# Substitutions in a minibinder for PTS glucose transporter subunit IIA

The target is PTS glucose transporter subunit IIA from an unclassified Spiroplasma.

Target sequence: MFSFGNFFKKKQIEILSPVDGEAINITDVDDEVFNEKMLGDGVALIPAANEFYAPFAGTITSIFPTNHAYGIQHRTKVECLLHIGLDTVNLKGRGFEPKVKQGQKVKANELLAVVNWSEIAGEIKSNQSPLIFLPDSLKGKKITNIKLGAVKAGEVIAIIQ

Starting binder sequence: MKEKYRIYFMFKNQPGPLKIEGITSIEEAREVVKDIRRQYKNVKIIIVLKEQSNGKWVQVYDV

Modelled complex:
């Protein structure tokens, strides 16, 4: 099999919105550990739906025991943290239904979790949901081409290259 | 005029940080950091924040 152009282009990873809603700058998240990029660069989603989907094809490397946060690794070893809501660890799992398990391979836009926002809205700081790319996993790659504003799950919202 | 600190820490194999609040002095923050390091062998990241007079939180180093 012969492939043109792939030898001369940087490999890029399309990052899909994990949820219907609004994409905002990570610097606008109402938590300093995220908005100062202390955990890494990224984007955040304000969800308009309950269903969260894989932002790229990869492996579920970890799920927080309270089901509010997911580690997902691409085959290139780029790894993201999807953190659903702010201070949501304090719910002790209530309102979060994971649809995947640690070690599971997932396709891009595969269902990861269902979140009952109406059940938990009064007990969380915010439904802002950071999508962070772990800096040690980037190996010199950067997040670029960030699309902000209204998005649908599965829509490309950023490129890692 | 009570000082406020927060500590975030994250394990190598667990996604996302844990937060400790209610810390009211740098000496207390240092003891909590020491306790985290003693109790857990797999901590990846520890971040100590101090609230400023304007309500913003800034990282404190050398903790």
């Amino acid at each position: 099999m012969f492939s043109f152009g792939n030898f001369f282009k940087k490999k890029q990873i399309e990052i899909l919105s994990p949820v219907d809603g609004e994409a905002i700058n990570i610097t606008d998240v109402d938590d300093e550990v995220f908005n100062e990029k202390m955990l890494g660069d990224g984007v955040a989603l304000i969800p308009a739906a309950n269903e969260f989907y894989a932002p790229f094809a990869g492996t579920i490397t970890s799920i927080f025991p309270t089901n509010h946060a997911y580690g997902i690794q691409h085959r290139t070893k780029v790894e993201c943290l999807l953190h659903i809501g702010l201070d949501t660890v304090n719910l002790k799992g209530r309102g979060f239904e994971p649809k995947v398990k640690q070690g599971q391979k997932v396709k891009a836009n595969e269902l990861l979790a269902v979140v009952n926002w109406s059940e938990i809205a009064g007990e969380i700081k915010s439904n802002q949901s950071p999508l962070i790319f772990l800096p040690d996993s980037l190996k010199g790659k950067k997040i670029t081409n960030i699309k902000l504003g209204a998005v649908k799950a599965g829509e490309v919202i950023a490129i890692i290259q | 005029m009570k000082e406020k600190y927060r500590i975030y820490f994250m394990f190598k194999n667990q996604p996302g940080p844990l937060k400790i609040e209610g810390i009211t002095s740098i000496e207390e923050a240092r003891e909590v950091v020491k306790d985290i390091r003693r109790q857990y062998k797999n901590v990846k990241i520890i971040i100590v924040l101090k609230e400023q007079s304007n309500g913003k939180w800034v990282q404190v180093y050398d903790v």

All structures and effects on binding are computed, not measured.

## Glycine 16 to threonine, tryptophan 57 to asparagine

The binder's loop residue Gly16 grazes target Phe64, Leu81 and His83, while its strand residue Trp57 rests against target Glu32. Where does this design stand against the starting baseline?

Prediction: Far behind, with no reliable binding arrangement. Threonine may crowd the loop, or losing tryptophan's packing may matter.

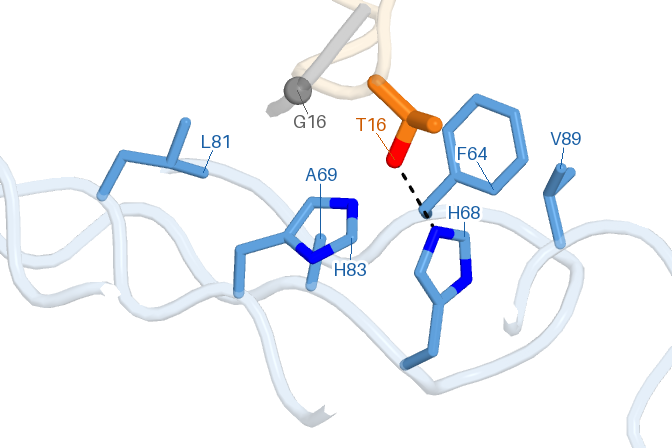
Glycine 16 to threonine near target Phe64, Leu81 and His83, with the old residue gray, the new orange and the target blue. Each close-up shows one of several predicted models, with close polar atoms joined by dashes; the discussion ignores those that don't recur across predictions.

## Phenylalanine 9 to tyrosine, glutamine 39 to glutamate

Neither Phe9, in the binder's first strand, nor Gln39, in its helix, steadily touches the target. Keep or toss?

Prediction: Keep; computed binding improves, and this becomes the baseline. Neither new residue makes steady contact either, so the gain is unexplained.

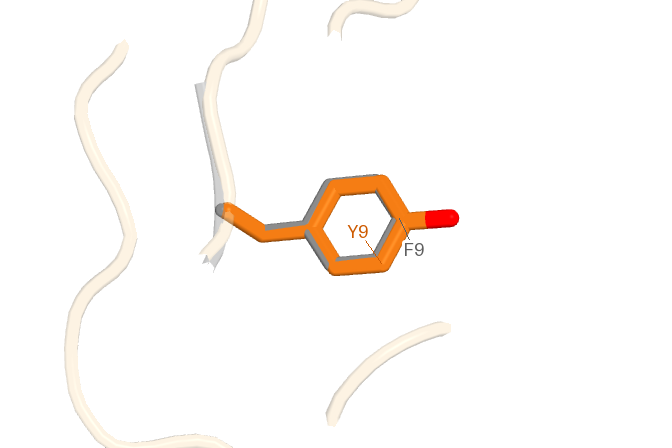
Phenylalanine 9 to tyrosine, with no target residue near enough to draw.

## Glycine 16 to tyrosine

Binder Gly16 skims target Phe64, Leu81 and His83. Does tyrosine here make a weaker binder?

Prediction: Yes, far weaker in the model, with no dependable placement. Together with the threonine result, this suggests the loop has little room for a side chain.

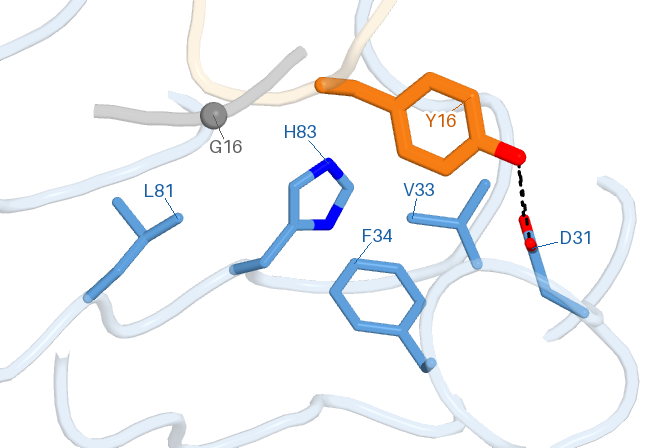
Glycine 16 to tyrosine near target Phe34, Leu81 and His83.

## Tyrosine 8 to phenylalanine

Tyr8, in the binder's first strand, hydrogen-bonds to target Asp31 and lies against it and Val33. Does phenylalanine impair binding?

Prediction: Yes, predicted binding suffers greatly, and docking becomes uncertain. Only the hydroxyl is removed, so its hydrogen bond is probably important.

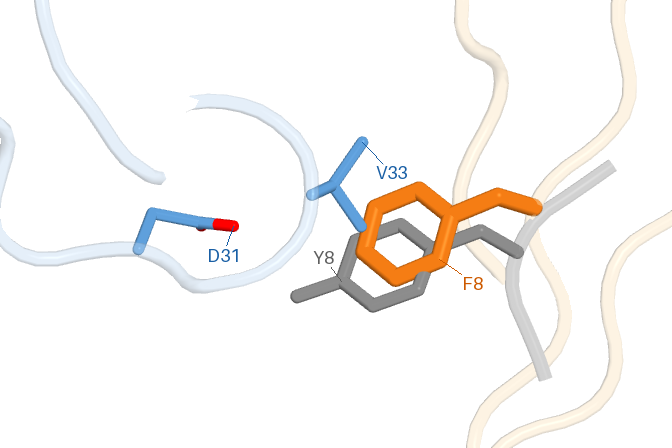
Tyrosine 8 to phenylalanine beside target Asp31 and Val33.

## Tyrosine 8 to isoleucine, asparagine 13 to glycine

Binder Tyr8 engages target Asp31 and Val33, while the binder's loop residue Asn13 brushes target Ser62. Do these substitutions tighten or loosen binding?

Prediction: Modelled binding loosens sharply, leaving no convincing complex. Isoleucine lacks both ring and hydroxyl, a plausible cause, though glycine may also slacken the loop.

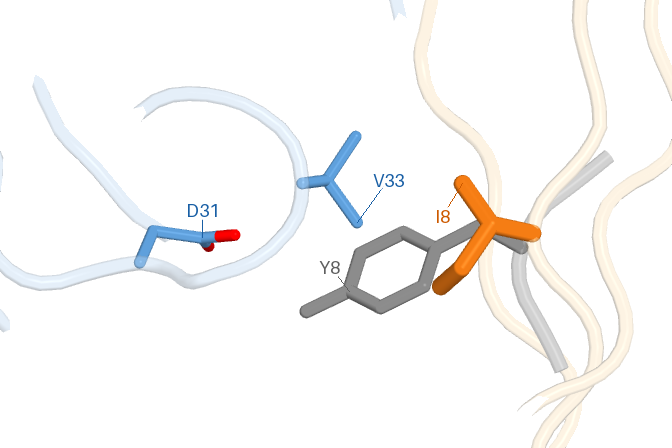
Tyrosine 8 to isoleucine beside target Asp31 and Val33.

## Leucine 18 to threonine

Leu18, in the binder's second strand, sits against target Phe64. What is threonine's impact on binding strength?

Prediction: Expected strength drops steeply. Thr18 only grazes Phe64, and binder Gln14 loses its packing with target Pro65, although binder Met10 now meets target Leu81. Smaller, more polar threonine probably covers the aromatic ring poorly.

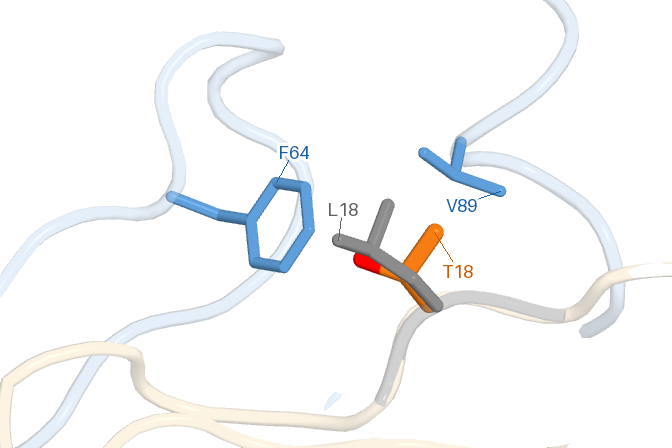
Leucine 18 to threonine beside target Phe64 and Val89.

## Glutamine 14 to methionine

The binder's loop residue Gln14 lies against target Phe64 and Pro65. Where does the methionine design stand?

Prediction: About level with the baseline, which stays. Met14 keeps both contacts, suggesting they need no amide. Elsewhere, like charges draw close: binder Arg6 to target Lys125, and binder Glu21 to target Asp87.

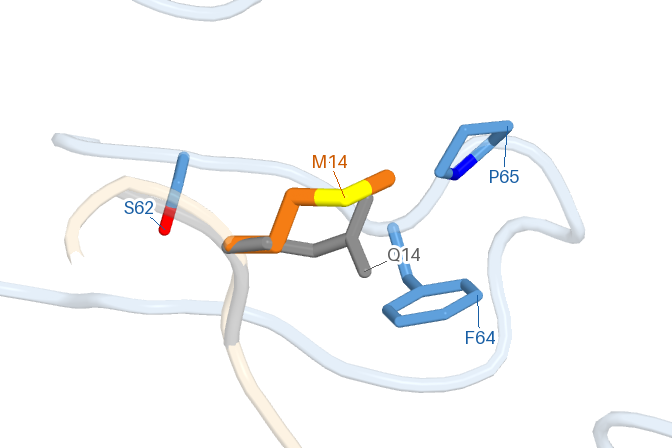
Glutamine 14 to methionine near target Ser62, Phe64 and Pro65.

## Lysine 19 to glutamate

Lys19, in the binder's second strand, forms a salt bridge with Asp87 in a target loop. Keep or toss the glutamate?

Prediction: Toss; computed binding is much worse, with no trustworthy orientation. Reversing the charge likely turns attraction into repulsion.

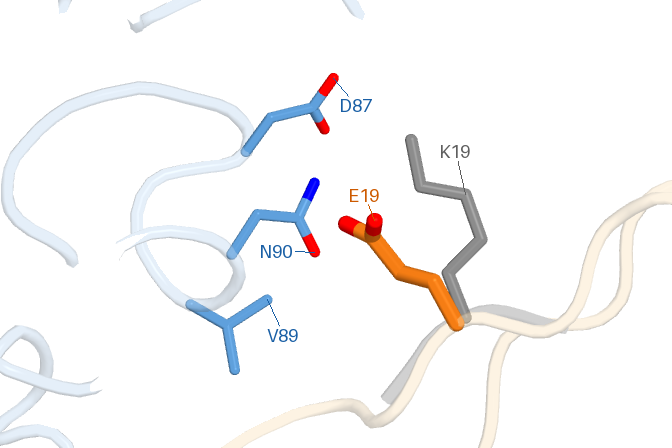
Lysine 19 to glutamate, overlaid on the baseline pose near target Asp87, Val89 and Asn90.

## Leucine 49 to methionine, glutamine 59 to tyrosine

Leu49, in the binder's third strand, touches target Met38; Gln59, in its fourth, has no steady target partner. Does this pair weaken binding?

Prediction: Yes, predicted binding is far weaker, and the placement is doubtful. Flexible methionine may fit less snugly, but tyrosine's bulk could also be responsible.

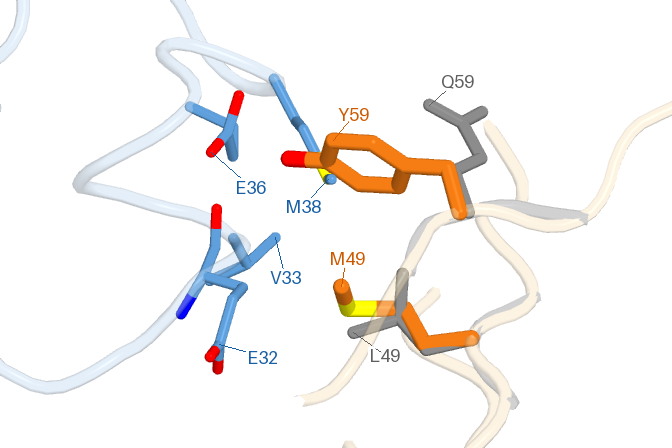
Leucine 49 to methionine and glutamine 59 to tyrosine, overlaid on the baseline pose near target Glu32 and Met38.

## Glutamine 14 to leucine, lysine 44 to leucine

Binder Gln14 contacts target Phe64 and Pro65, while Lys44, in the binder's third strand, brushes target Leu134 and Asp136. Is binding impaired?

Prediction: Yes, severely in the model, which finds no secure arrangement. Branched leucine may fit position 14 poorly, or losing a positive charge near Asp136 may hurt.

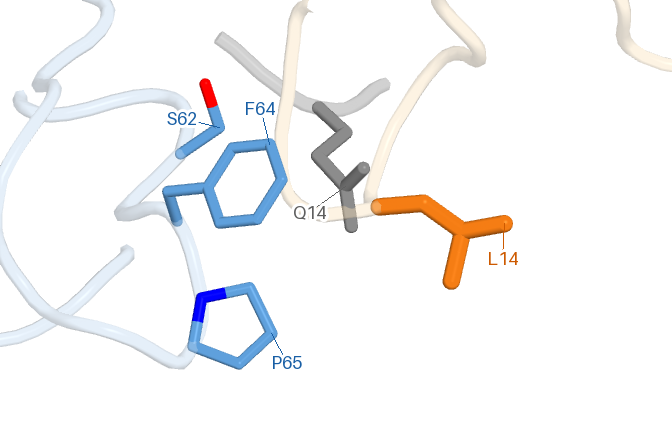
Glutamine 14 to leucine, overlaid on the baseline pose near target Phe64 and Pro65.

## Proline 15 to methionine, proline 17 to phenylalanine

In the binder's loop, Pro15 nestles against target Ser62, Ile63, Phe64, Ala69 and Tyr70, and Pro17 meets target Leu39. Is binding tightened or loosened?

Prediction: Greatly loosened, as computed, with no reliable docking. The rigid prolines probably shape the loop to this surface, though their contributions cannot be separated.

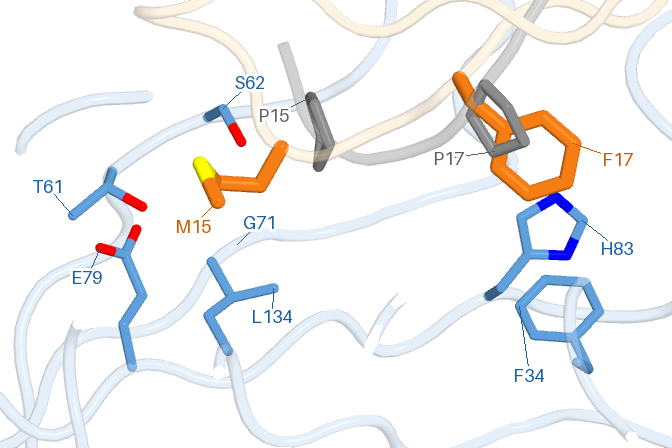
Proline 15 to methionine and proline 17 to phenylalanine near target Phe34, Ser62 and His83.

## Asparagine 13 to histidine, isoleucine 47 to threonine

Binder Asn13 lightly touches target Ser62, and Ile47, in the binder's third strand, leans on target Met38. How does binding strength respond?

Prediction: Expected strength falls sharply, and the complex is uncertain. Threonine offers Met38 less nonpolar surface, a possible cause, but histidine may contribute.

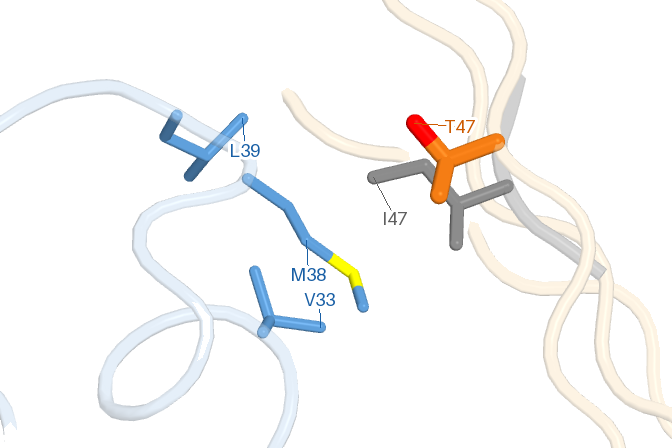
Isoleucine 47 to threonine near target Val33, Met38 and Leu39.

## Arginine 6 to lysine

Arg6, in the binder's first strand, pairs with target Glu32 in the starting design but has no steady contact in the current baseline. Where does the lysine design stand?

Prediction: Ahead, and it becomes the baseline. Lys6 forms a salt bridge with Glu32, on a target helix. Since the charge is unchanged, lysine's shape may simply suit this pairing better.

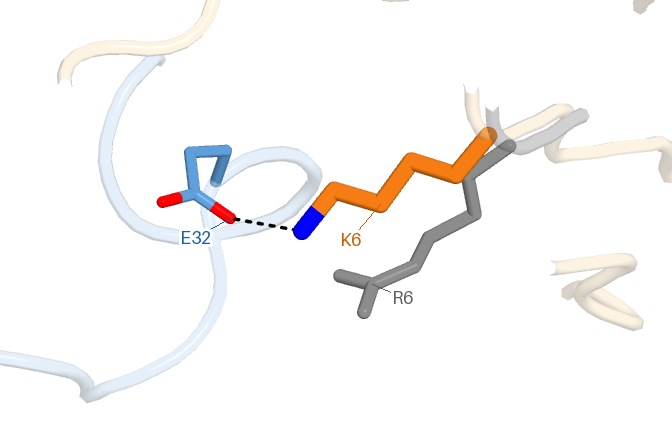
Arginine 6 to lysine beside target Glu32.

## Glutamine 14 to aspartate, proline 15 to tyrosine

Binder Gln14 touches target Phe64 and Pro65, and binder Pro15 occupies the adjoining patch around target Ile63 and Ala69. Keep or toss?

Prediction: Toss; modelled binding worsens greatly, with no credible placement. Aspartate may put charge against a nonpolar surface, and tyrosine may overfill proline's space.

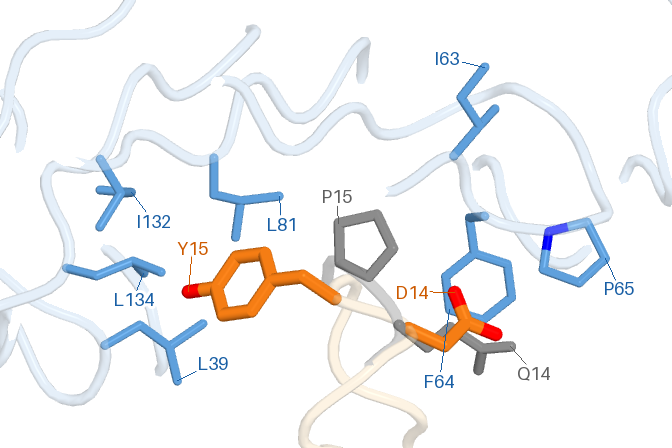
Glutamine 14 to aspartate and proline 15 to tyrosine, overlaid on the baseline pose near target Ile63, Phe64 and Pro65.

## Glutamine 14 to methionine, isoleucine 47 to phenylalanine

Binder Gln14 rests on target Phe64 and Pro65, and binder Ile47 on target Met38. Does this pair make a weaker binder?

Prediction: No, predicted binding is stronger, and both substitutions enter the baseline. Met14 keeps glutamine's contacts, while Phe47 reaches target Val33 as well as Met38. Binder Glu21 also nears the like-charged target Asp87. Methionine alone is about neutral on an earlier baseline, so the ring's broader packing may explain the gain, though Phe47 is never tested alone.

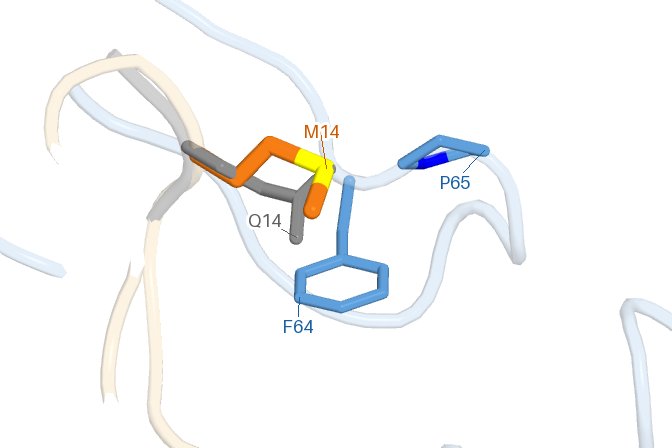
Glutamine 14 to methionine beside target Phe64 and Pro65.

## Tyrosine 8 to histidine

Binder Tyr8 still hydrogen-bonds to target Asp31 and contacts Val33. Does histidine impair binding?

Prediction: Yes, computed binding is much poorer. His8 retains Val33 but hydrogen-bonds to target Glu32 instead. Binder Lys6 and Leu49 gain packing with Glu32, binder Gln59 meets target Met38, and binder Glu21 no longer crowds target Asp87. These changes apparently cannot replace tyrosine's hold on Asp31.

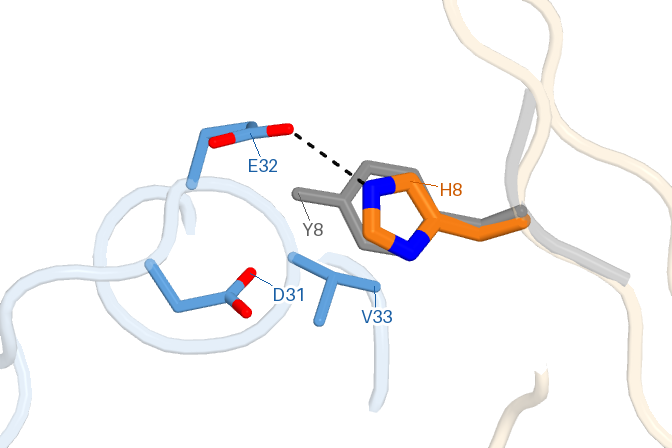
Tyrosine 8 to histidine near target Asp31, Glu32 and Val33.

## The resulting design

The best design carries arginine 6 to lysine, phenylalanine 9 to tyrosine, glutamine 14 to methionine, glutamine 39 to glutamate and isoleucine 47 to phenylalanine. It is predicted to bind far better than the start, with a confidently modelled interface.

Final sequence: MKEKYKIYYMFKNMPGPLKIEGITSIEEAREVVKDIRREYKNVKIIFVLKEQSNGKWVQVYDV

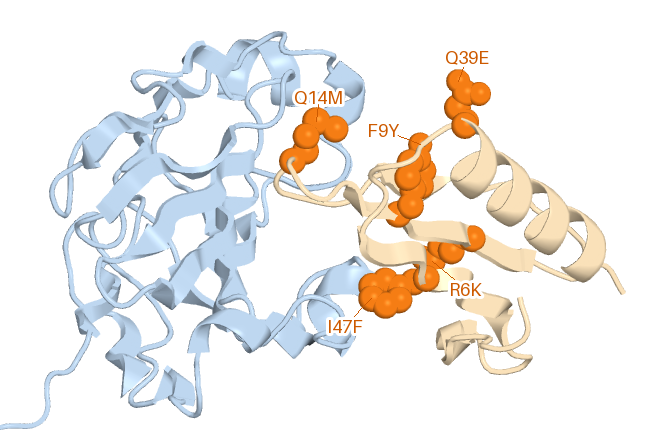
The final complex, with the target pale blue, the binder pale orange and side chains that differ from the start as orange spheres.

## What this target wants from a binder

The predictions favor polar partners for the target's acidic residues: binder Lys6 for Glu32, Tyr8 for Asp31, and Lys19 for Asp87 and, in the final design, Asp31.

They also favor nonpolar cover. The binder's Pro15, Gly16 and Pro17 loop fits closely, flanked by Met14 (or glutamine) and Leu18 on target Phe64. Binder Phe47 and Leu49 cover target Met38, while binder Trp57 lies against target Glu32.

The clearest changes to avoid in the binder are replacing Tyr8, enlarging Gly16, making position 18 small and polar, and reversing the charge of Lys19. Replacing the loop prolines also looks unfavorable, though that evidence comes only from paired substitutions.